A binder at this site on an N-acetyltransferase from Asticcacaulis has to handle mixed chemistry: exposed backbone along a strand and a glycine-rich loop, next to a helix that combines aromatic rings with long, positively charged side chains.

Target sequence: MATAVIDNTAESRFELSVEGETAYADYHVIGDTLYIDYVYAPDALRGTGAAGKLMQGLVDTVSDRPQKIVPICGYAAAWLKRHRL

Starting binder: SEFDERGRNEAELIAEFFFEMFEEGNPEEAFDFALEFFAAERRRPKNPKNAKAIVRYFIRLLEEMLPSASDEAREDIREFIRRLREEFE

Predicted starting complex, target first:
């Protein structure tokens, strides 16, 4: 069973756990900008849509904040471009 | 394998994204997103030694889907592979 996307501020990454497997998006913050550095999904979560759900949860969470998102990671950049329009 | 774990992970995530869009009937959108990924990686490579290996790995994933693809999808995927080799390999 999937849990909600959470912001693990201690590790500076968003996480999505599904049945004991965790996908994550590493970030760093400078000023009011959150930089997405790397997106990872373990082999067990590949083909399940977990990375997309993780990105959507990240965007939803940050939209409640006075922060901007800048994708450093190529996957994150591609995902955001498709979904901002 | 000569490329690092991060490169493999990113190639597999882009392949998953590509497959989802392709199965939804949006092949042009899928091609555009994958091309943007590799263009961005070429402009600012995280690991230059792995850049071509990551493209080659993604091409292998595309080739593995060919037997189960429809005839129309297969033709489009083959053309896309040609473009990837030409532009990024």
């Amino acid at each position: 069973m999937a849990t909600a996307v959470i912001d693990n501020t201690a590790e500076s990454r968003f996480e999505l756990s599904v049945e004991g497997e965790t996908a994550y998006a590493d970030y760093h913050v400078i000023g009011d900008t959150l930089y997405i550095d790397y997106v990872y999904a373990p082999d067990a979560l590949r083909g399940t849509g977990a990375a997309g759900k993780l990105m959507q949860g990240l965007v939803d969470t940050v939209s409640d904040r006075p922060q901007k998102i800048v994708p450093i990671c190529g996957y994150a950049a591609a995902w955001l471009k498709r979904h901002r329009l | 394998s000569e490329f690092d774990e991060r490169g493999r992970n990113e190639a597999e995530l882009i392949a998953e994204f590509f497959f989802e869009m392709f199965e939804e009937g949006n092949p042009e959108e899928a091609f555009d997103f994958a091309l943007e990924f590799f263009a961005a990686e070429r402009r600012r490579p995280k690991n230059p030694k792995n850049a071509k290996a990551i493209v080659r790995y993604f091409i292998r994933l595309l080739e593995e889907m060919l037997p189960s693809a429809s005839d129309e999808a297969r033709e489009d995927i083959r053309e896309f592979i040609r473009r990837l080799r030409e532009e990024f390999e």

All structures and binding effects here were computed with a model, and none was measured. Each variant was compared with the reference, meaning the best design up to that point. Changed residues always belong to the binder, and the partners they touch belong to the target.

## Variant 1: F17L + F33I

Phe17, in the binder's first helix, lay against target Tyr75 and Trp79, while Phe33, in the second, met Ala78 and Arg82. The pair was predicted to improve binding and became the reference. Leu17 touched Ala78 and Trp79, and Ile33 reached Ala78, Lys81 and Arg82. Smaller aliphatic groups may fit this target helix more comfortably, though neither change was tested alone.

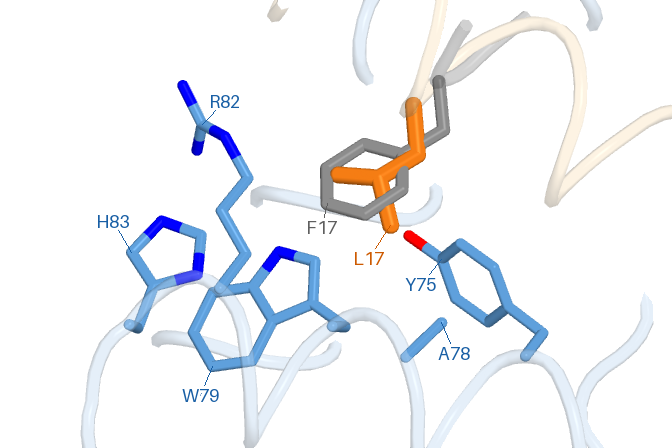
F17L near target Tyr75, Ala78, Trp79 and Arg82, with the old side chain gray, the new one orange and target residues blue. The close-ups each come from a single predicted structure, whose polar contacts are dashed; the text follows the consensus of the predictions, so the two can differ.

## Variant 2: E89L

Glu89, the binder's last residue, had no lasting target contact. The variant ranked better and was kept. Leu89 also stayed clear of the target. Binder Glu5 gained a salt bridge to target Arg46, but the contacts do not explain how so remote a change helped.

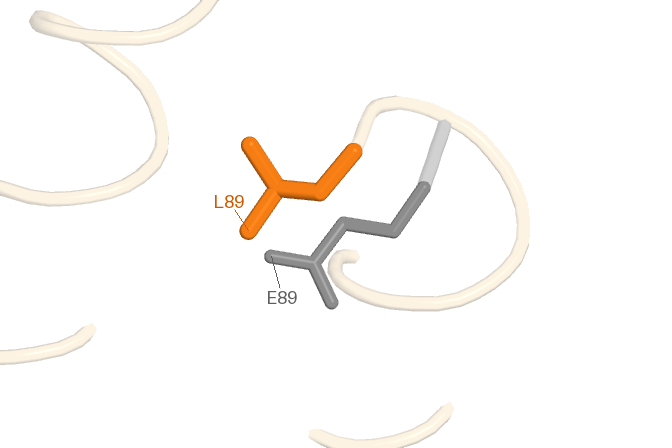
E89L, with the old binder overlaid on the new pose and no target residue close enough to draw.

## Variant 3: R44K + F58V

Arg44 hydrogen-bonded to the backbone of target Asp37 and touched Ile72 and Cys73; Phe58, in the third helix, had no regular partner. Predicted binding improved, and both changes were carried forward. Neither new residue held a target contact, but binder Glu10 gained hydrogen bonds to the backbone of target Gly74 and Tyr75. The first helix may have settled differently.

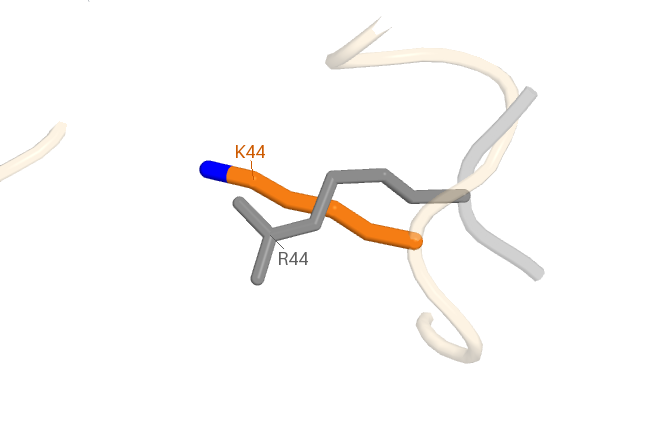
R44K, with the old binder superposed on the new pose and no target residue within drawing range.

## Variant 4: E5D + E29M

Glu5 grazed target Tyr38 and Tyr40, and Glu29 formed a salt bridge with Arg84. The ranking was essentially unchanged, so the reference stayed. Asp5 only brushed Tyr38, while Met29 rested on Arg82. The bridge to Arg84 appeared dispensable.

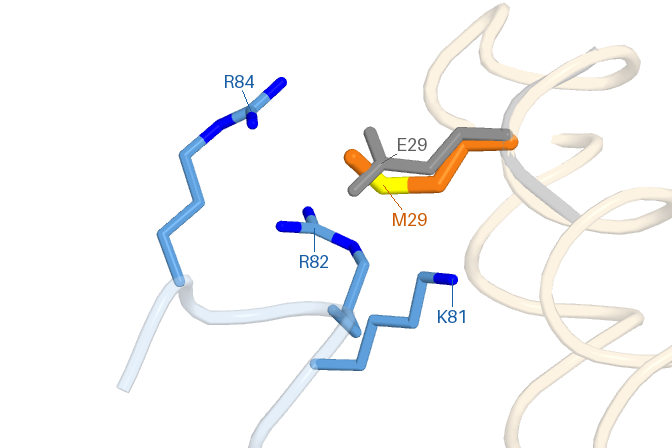
E29M beside target Lys81, Arg82 and Arg84.

## Variant 5: R6L + N9M + L13Y + E24R

Arg6 lay on target Tyr38, and Asn9 hydrogen-bonded to Tyr38, Arg46 and the backbone of Val39 and Ala41. Leu13 sat among Val39, Ala51 and Tyr75, and Glu24 paired with Arg82. This set ranked far worse and was dropped. The model could not place the binder reliably. Losing the Asn9 amide, crowding position 13 and pointing arginine at arginine were all plausible causes.

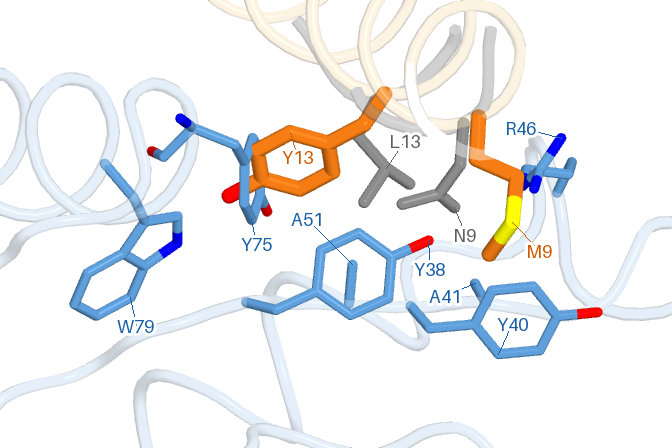
L13Y and N9M overlaid on the earlier pose, near target Tyr38, Ala41, Arg46, Ala51 and Tyr75.

## Variant 6: E5R + E20L + D32Y + I33P

Glu5 skimmed the target's strand tyrosines, Glu20 bridged to Arg82, Asp32 grazed Lys81, and Ile33 covered Ala78, Lys81 and Arg82. The changes were predicted to impair binding severely and were discarded. Arg5 and Leu20 found no stable partner, and Tyr32 and Pro33 met only Lys81. Proline lacks a backbone NH and may have distorted the second helix, on top of the lost salt bridge.

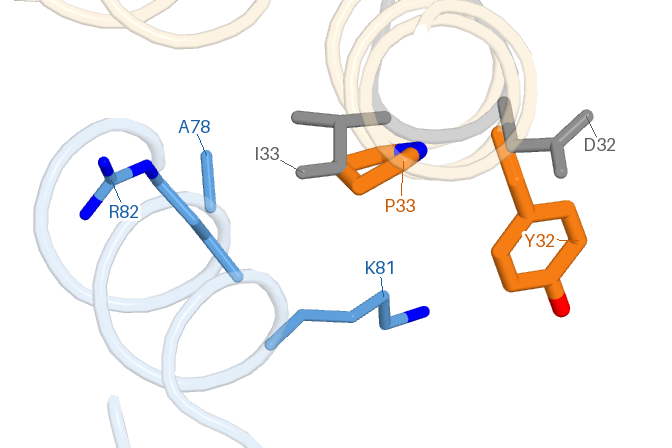
I33P and D32Y opposite target Ala78, Lys81 and Arg82.

## Variant 7: R6M + E10Q + E24L + E29M

Arg6 touched target Tyr38, Glu10 bonded to the backbone of Gly74 and Tyr75, and Glu24 and Glu29 paired with Arg82 and Arg84. The variant ranked worse, leaving the reference in place. Met6 kept Tyr38, Gln10 bonded to the backbone of Val39 and Tyr75, and Leu24 and Met29 made only glancing contacts. Binder Glu20 and Glu36 lost their salt bridges too, suggesting a cumulative cost from weaker charge pairing.

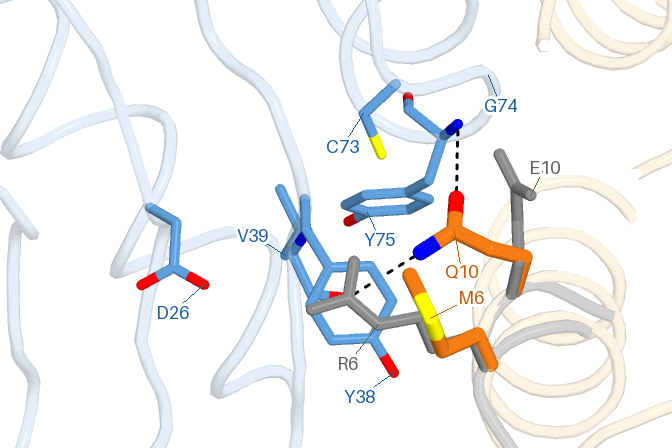
E10Q and R6M near target Tyr38, Val39, Gly74 and Tyr75.

## Variant 8: I33Y

Ile33 nestled against target Ala78, Lys81 and Arg82. This single change caused a large drop in predicted binding and was not kept. Tyr33 hydrogen-bonded to the backbone of Lys81 and Arg82 but lost Ala78, which both isoleucine and the original phenylalanine had touched. Close nonpolar contact there probably mattered more than added hydrogen bonds.

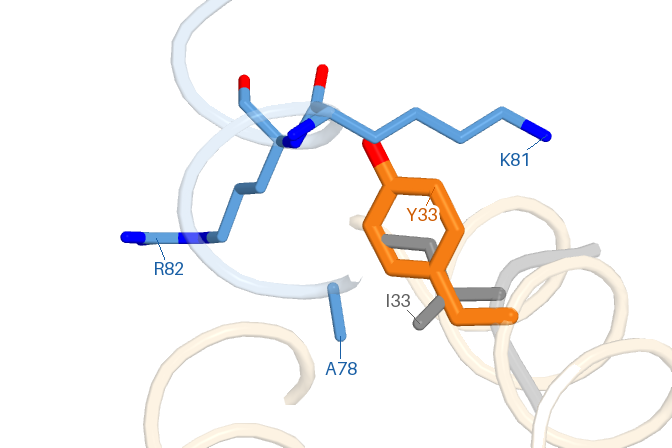
I33Y against target Ala78, Lys81 and Arg82.

## Variant 9: E36D

Glu36 lay along target Lys81 and formed a salt bridge with it. Shortening it left the ranking about level, and the reference stood. Asp36 kept the bridge without the packing, so the flexible lysine apparently accommodated either acid.

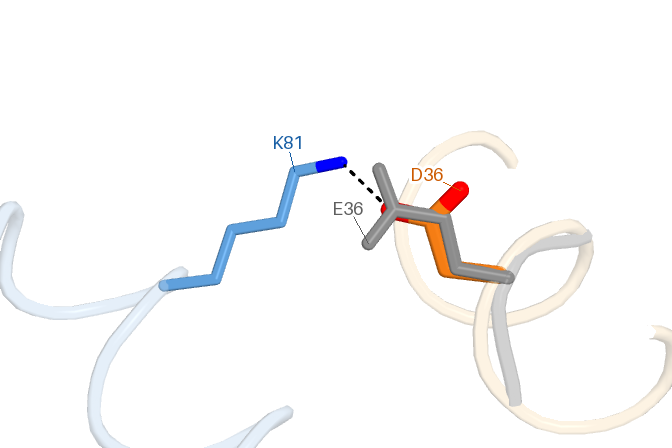
E36D next to target Lys81.

## Variant 10: P27A + E29D

Pro27, early in the second helix, had no steady partner, and Glu29 paired with target Arg84. Predicted binding hardly moved, and neither change was adopted. Ala27 remained off the interface and Asp29 preserved the salt bridge, consistent with a tolerant edge of the site.

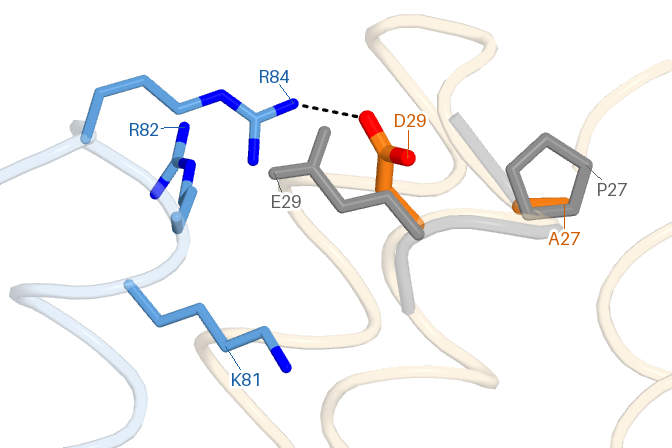
E29D and P27A near target Lys81, Arg82 and Arg84.

## Variant 11: E5W + L13Q + E29D + I33Q

Glu5 and Glu29 sat peripherally, by target Tyr40 and Arg84, while Leu13 met Val39, Ala51 and Tyr75, and Ile33 met Ala78, Lys81 and Arg82. The combination ranked much worse and was set aside. Trp5 reached Tyr40, but Gln13 lost Val39, Gln33 lost Ala78, and Asp29 went unpaired. Binder Asn9 also lost hydrogen bonds. Polar amides at both hydrophobic positions likely loosened the fit.

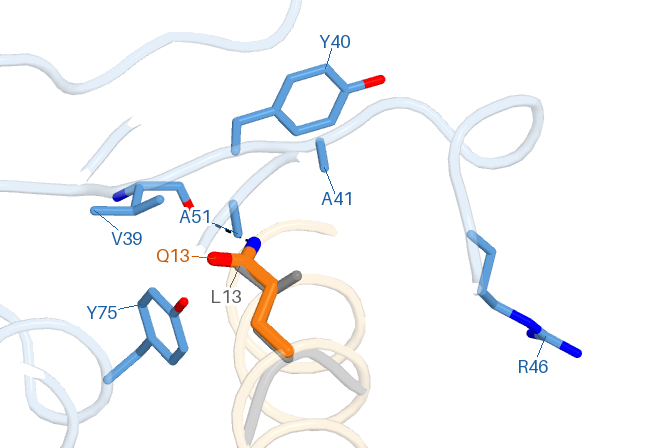
L13Q among target Val39, Ala41, Arg46, Ala51 and Tyr75.

## Variant 12: E5L + E16A + E20Y + F37Q

Glu5 brushed target Tyr38 and Tyr40, Glu16 hydrogen-bonded to the backbone of Gly47 and Gly49, Glu20 paired with Arg82, and Phe37 covered Gly74. Predicted binding fell sharply, and the reference was retained. No dependable pose emerged. Alanine cannot replace a carboxylate's grip on the glycine-rich loop, but the other changes could have contributed as much.

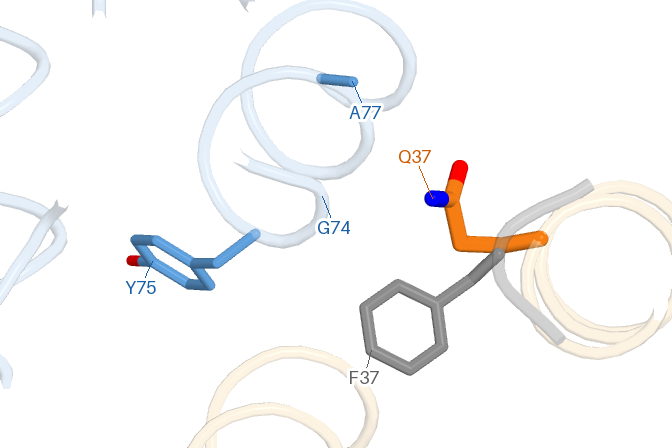
F37Q superposed on the earlier pose, by target Gly74, Tyr75 and Ala77.

## Variant 13: L13I

Leu13 filled the space between target Val39, Ala51 and Tyr75. Its isomer ranked about the same and was not carried forward. Ile13 kept those partners and added Arg46, while binder Glu10 lost its backbone hydrogen bonds. Similar size and hydrophobicity seemed sufficient here.

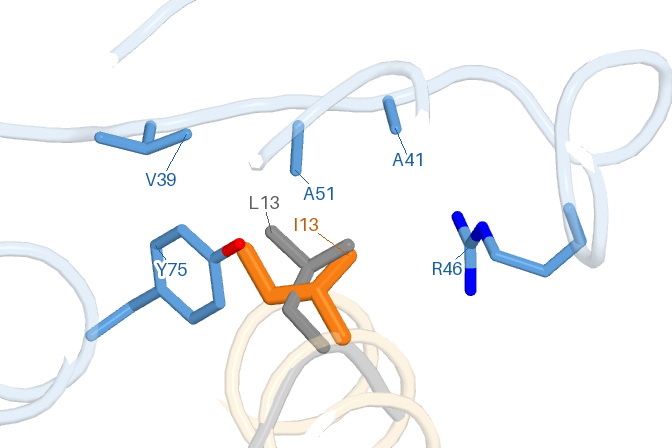
L13I surrounded by target Val39, Arg46, Ala51 and Tyr75.

## Variant 14: L13E + L17Y

Leu13 contacted target Val39, Ala51 and Tyr75, and Leu17, a turn away, contacted Tyr75, Ala78, Trp79 and Arg82. The pair was predicted to impair binding, so both leucines stayed. Glu13 retained only Tyr75, Tyr17 lost Ala78, and binder Asn9 gave up much of its hydrogen bonding. A charge in a nonpolar spot, a bulkier neighbor, or both may have displaced the helix.

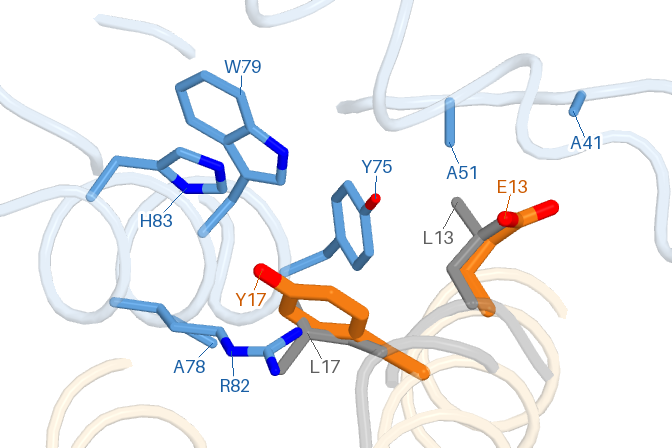
L17Y and L13E near target Ala51, Tyr75, Ala78, Trp79 and Arg82.

## Variant 15: R6Y + N9V + E10W + L13I

Arg6 rested on target Tyr38, Asn9 and Glu10 bonded to exposed target backbone, and Leu13 sat by Val39, Ala51 and Tyr75. The variant ranked far below the reference and was rejected. Its placement was too uncertain to assign contacts. Since L13I alone had been tolerated, suspicion fell on the other changes, especially Val9, whose side chain cannot hydrogen-bond.

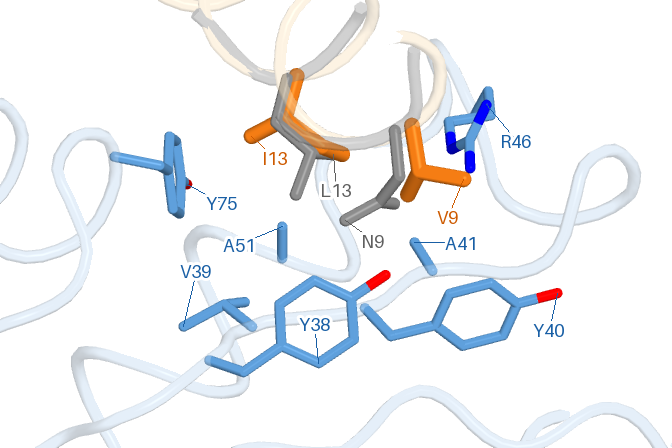
N9V and L13I laid onto the earlier pose, near target Tyr38, Val39, Ala41, Arg46 and Tyr75.

## Variant 16: E12R + L17I + D32A + I33E

Glu12 paired with target Arg46 while lying near the like-charged Asp43. Leu17 and Ile33 shared Ala78 and Arg82, and Asp32 skimmed Lys81. A large loss of binding was predicted, and nothing was kept. Arg12 bridged to Asp43 and Glu33 to Lys81, but Ile17 lost Arg82 and Ala32 had no partner. The new ion pairs apparently could not offset losing the Arg46 bridge and position 33's contact with Ala78.

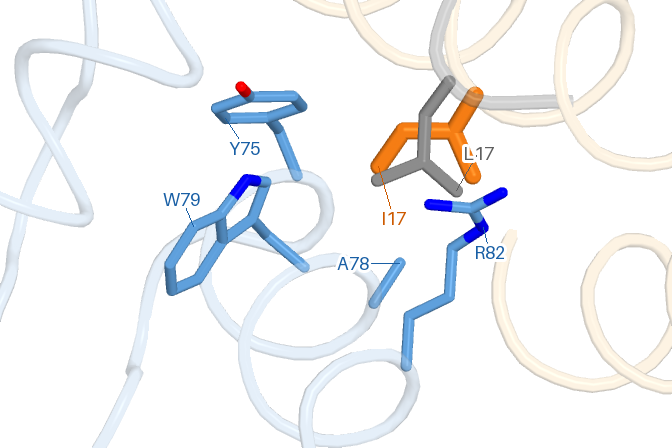
L17I facing target Tyr75, Ala78, Trp79 and Arg82.

## Variant 17: E24M

Glu24 formed a salt bridge with target Arg82. The change made no real difference to the ranking, and the reference continued. Met24 just grazed Arg82, and binder Glu20 lost its bridge as well. These probably solvent-exposed pairs seemed to contribute little by themselves.

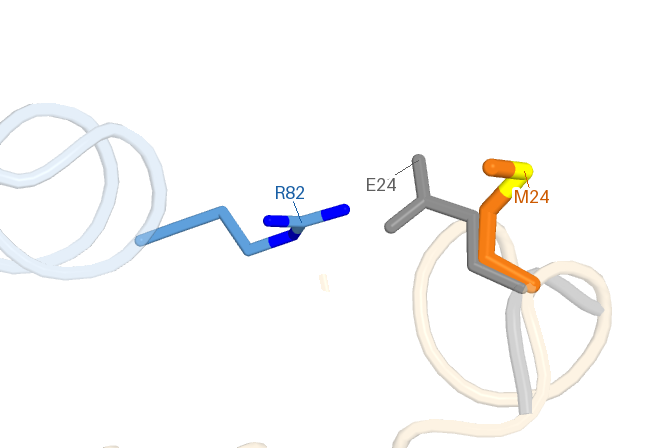
E24M beside target Arg82.

## Variant 18: R6N

Arg6 leaned on target Tyr38. With asparagine there, predicted binding was comparable, so arginine remained. Asn6 kept the contact and added a hydrogen bond to Tyr38, another case where an extra polar bond brought no evident gain.

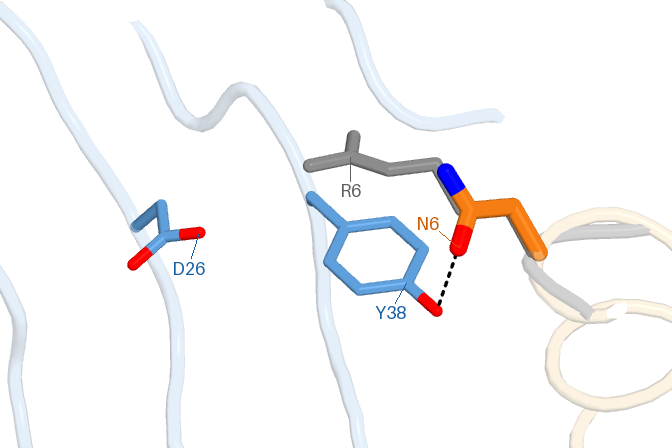
R6N near target Asp26 and Tyr38.

## Variant 19: E12D + N26E + E36D + P45R

Glu12 and Glu36 paired with target Arg46 and Lys81, while the loop residues Asn26 and Pro45 had no consistent contacts. This set ranked better and became the reference. Both aspartates kept their bridges, Glu26 gained one to Arg82, and Arg45 stayed off the target, although binder Glu29 lost Arg84. More negative charge near Arg82 may have helped, but only E36D had been tested alone, without effect.

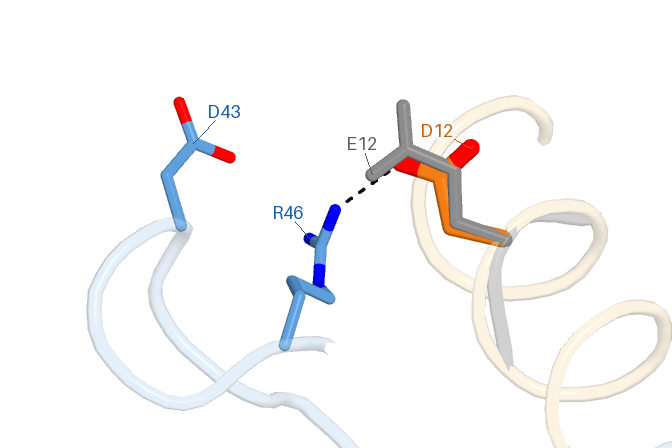
E12D with target Asp43 and Arg46.

## What this target wants

The best design overall was variant 19, which ranked far better than the start and had a confidently predicted interface. It carried E12D + F17L + N26E + F33I + E36D + R44K + P45R + F58V + E89L.

Final binder: SEFDERGRNEADLIAELFFEMFEEGEPEEAFDIALDFFAAERRKRKNPKNAKAIVRYVIRLLEEMLPSASDEAREDIREFIRRLREEFL

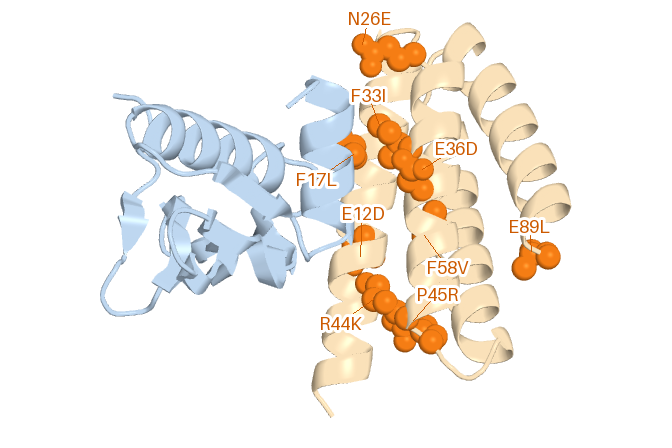
The final complex, with the target pale blue, the binder pale orange and side chains that differ from the start shown as orange spheres.

The predictions favored a compact hydrophobic center on the binder: leucine or isoleucine at 13 against target Val39, Ala51 and Tyr75, leucine at 17 against Ala78 and Trp79, and isoleucine at 33 against Ala78, Lys81 and Arg82. Binder Phe37 covered target Gly74 alongside.

The favored designs also kept binder Asn9 and Glu16 bonded to the target's exposed strand and loop backbone, though neither was changed alone. Acids at binder positions 12 and 36 matched target Arg46 and Lys81. Those at 20, 24 and 26 faced Arg82, but individual bridges on that rim looked expendable, and position 6 also accepted asparagine.

The clearest thing to avoid was tyrosine at binder position 33. On the weaker evidence of combined changes, the predictions also disfavored proline at 33, polar or charged residues at 13 or 33, nonpolar replacements for Asn9 or Glu16, and removing several rim acids at once.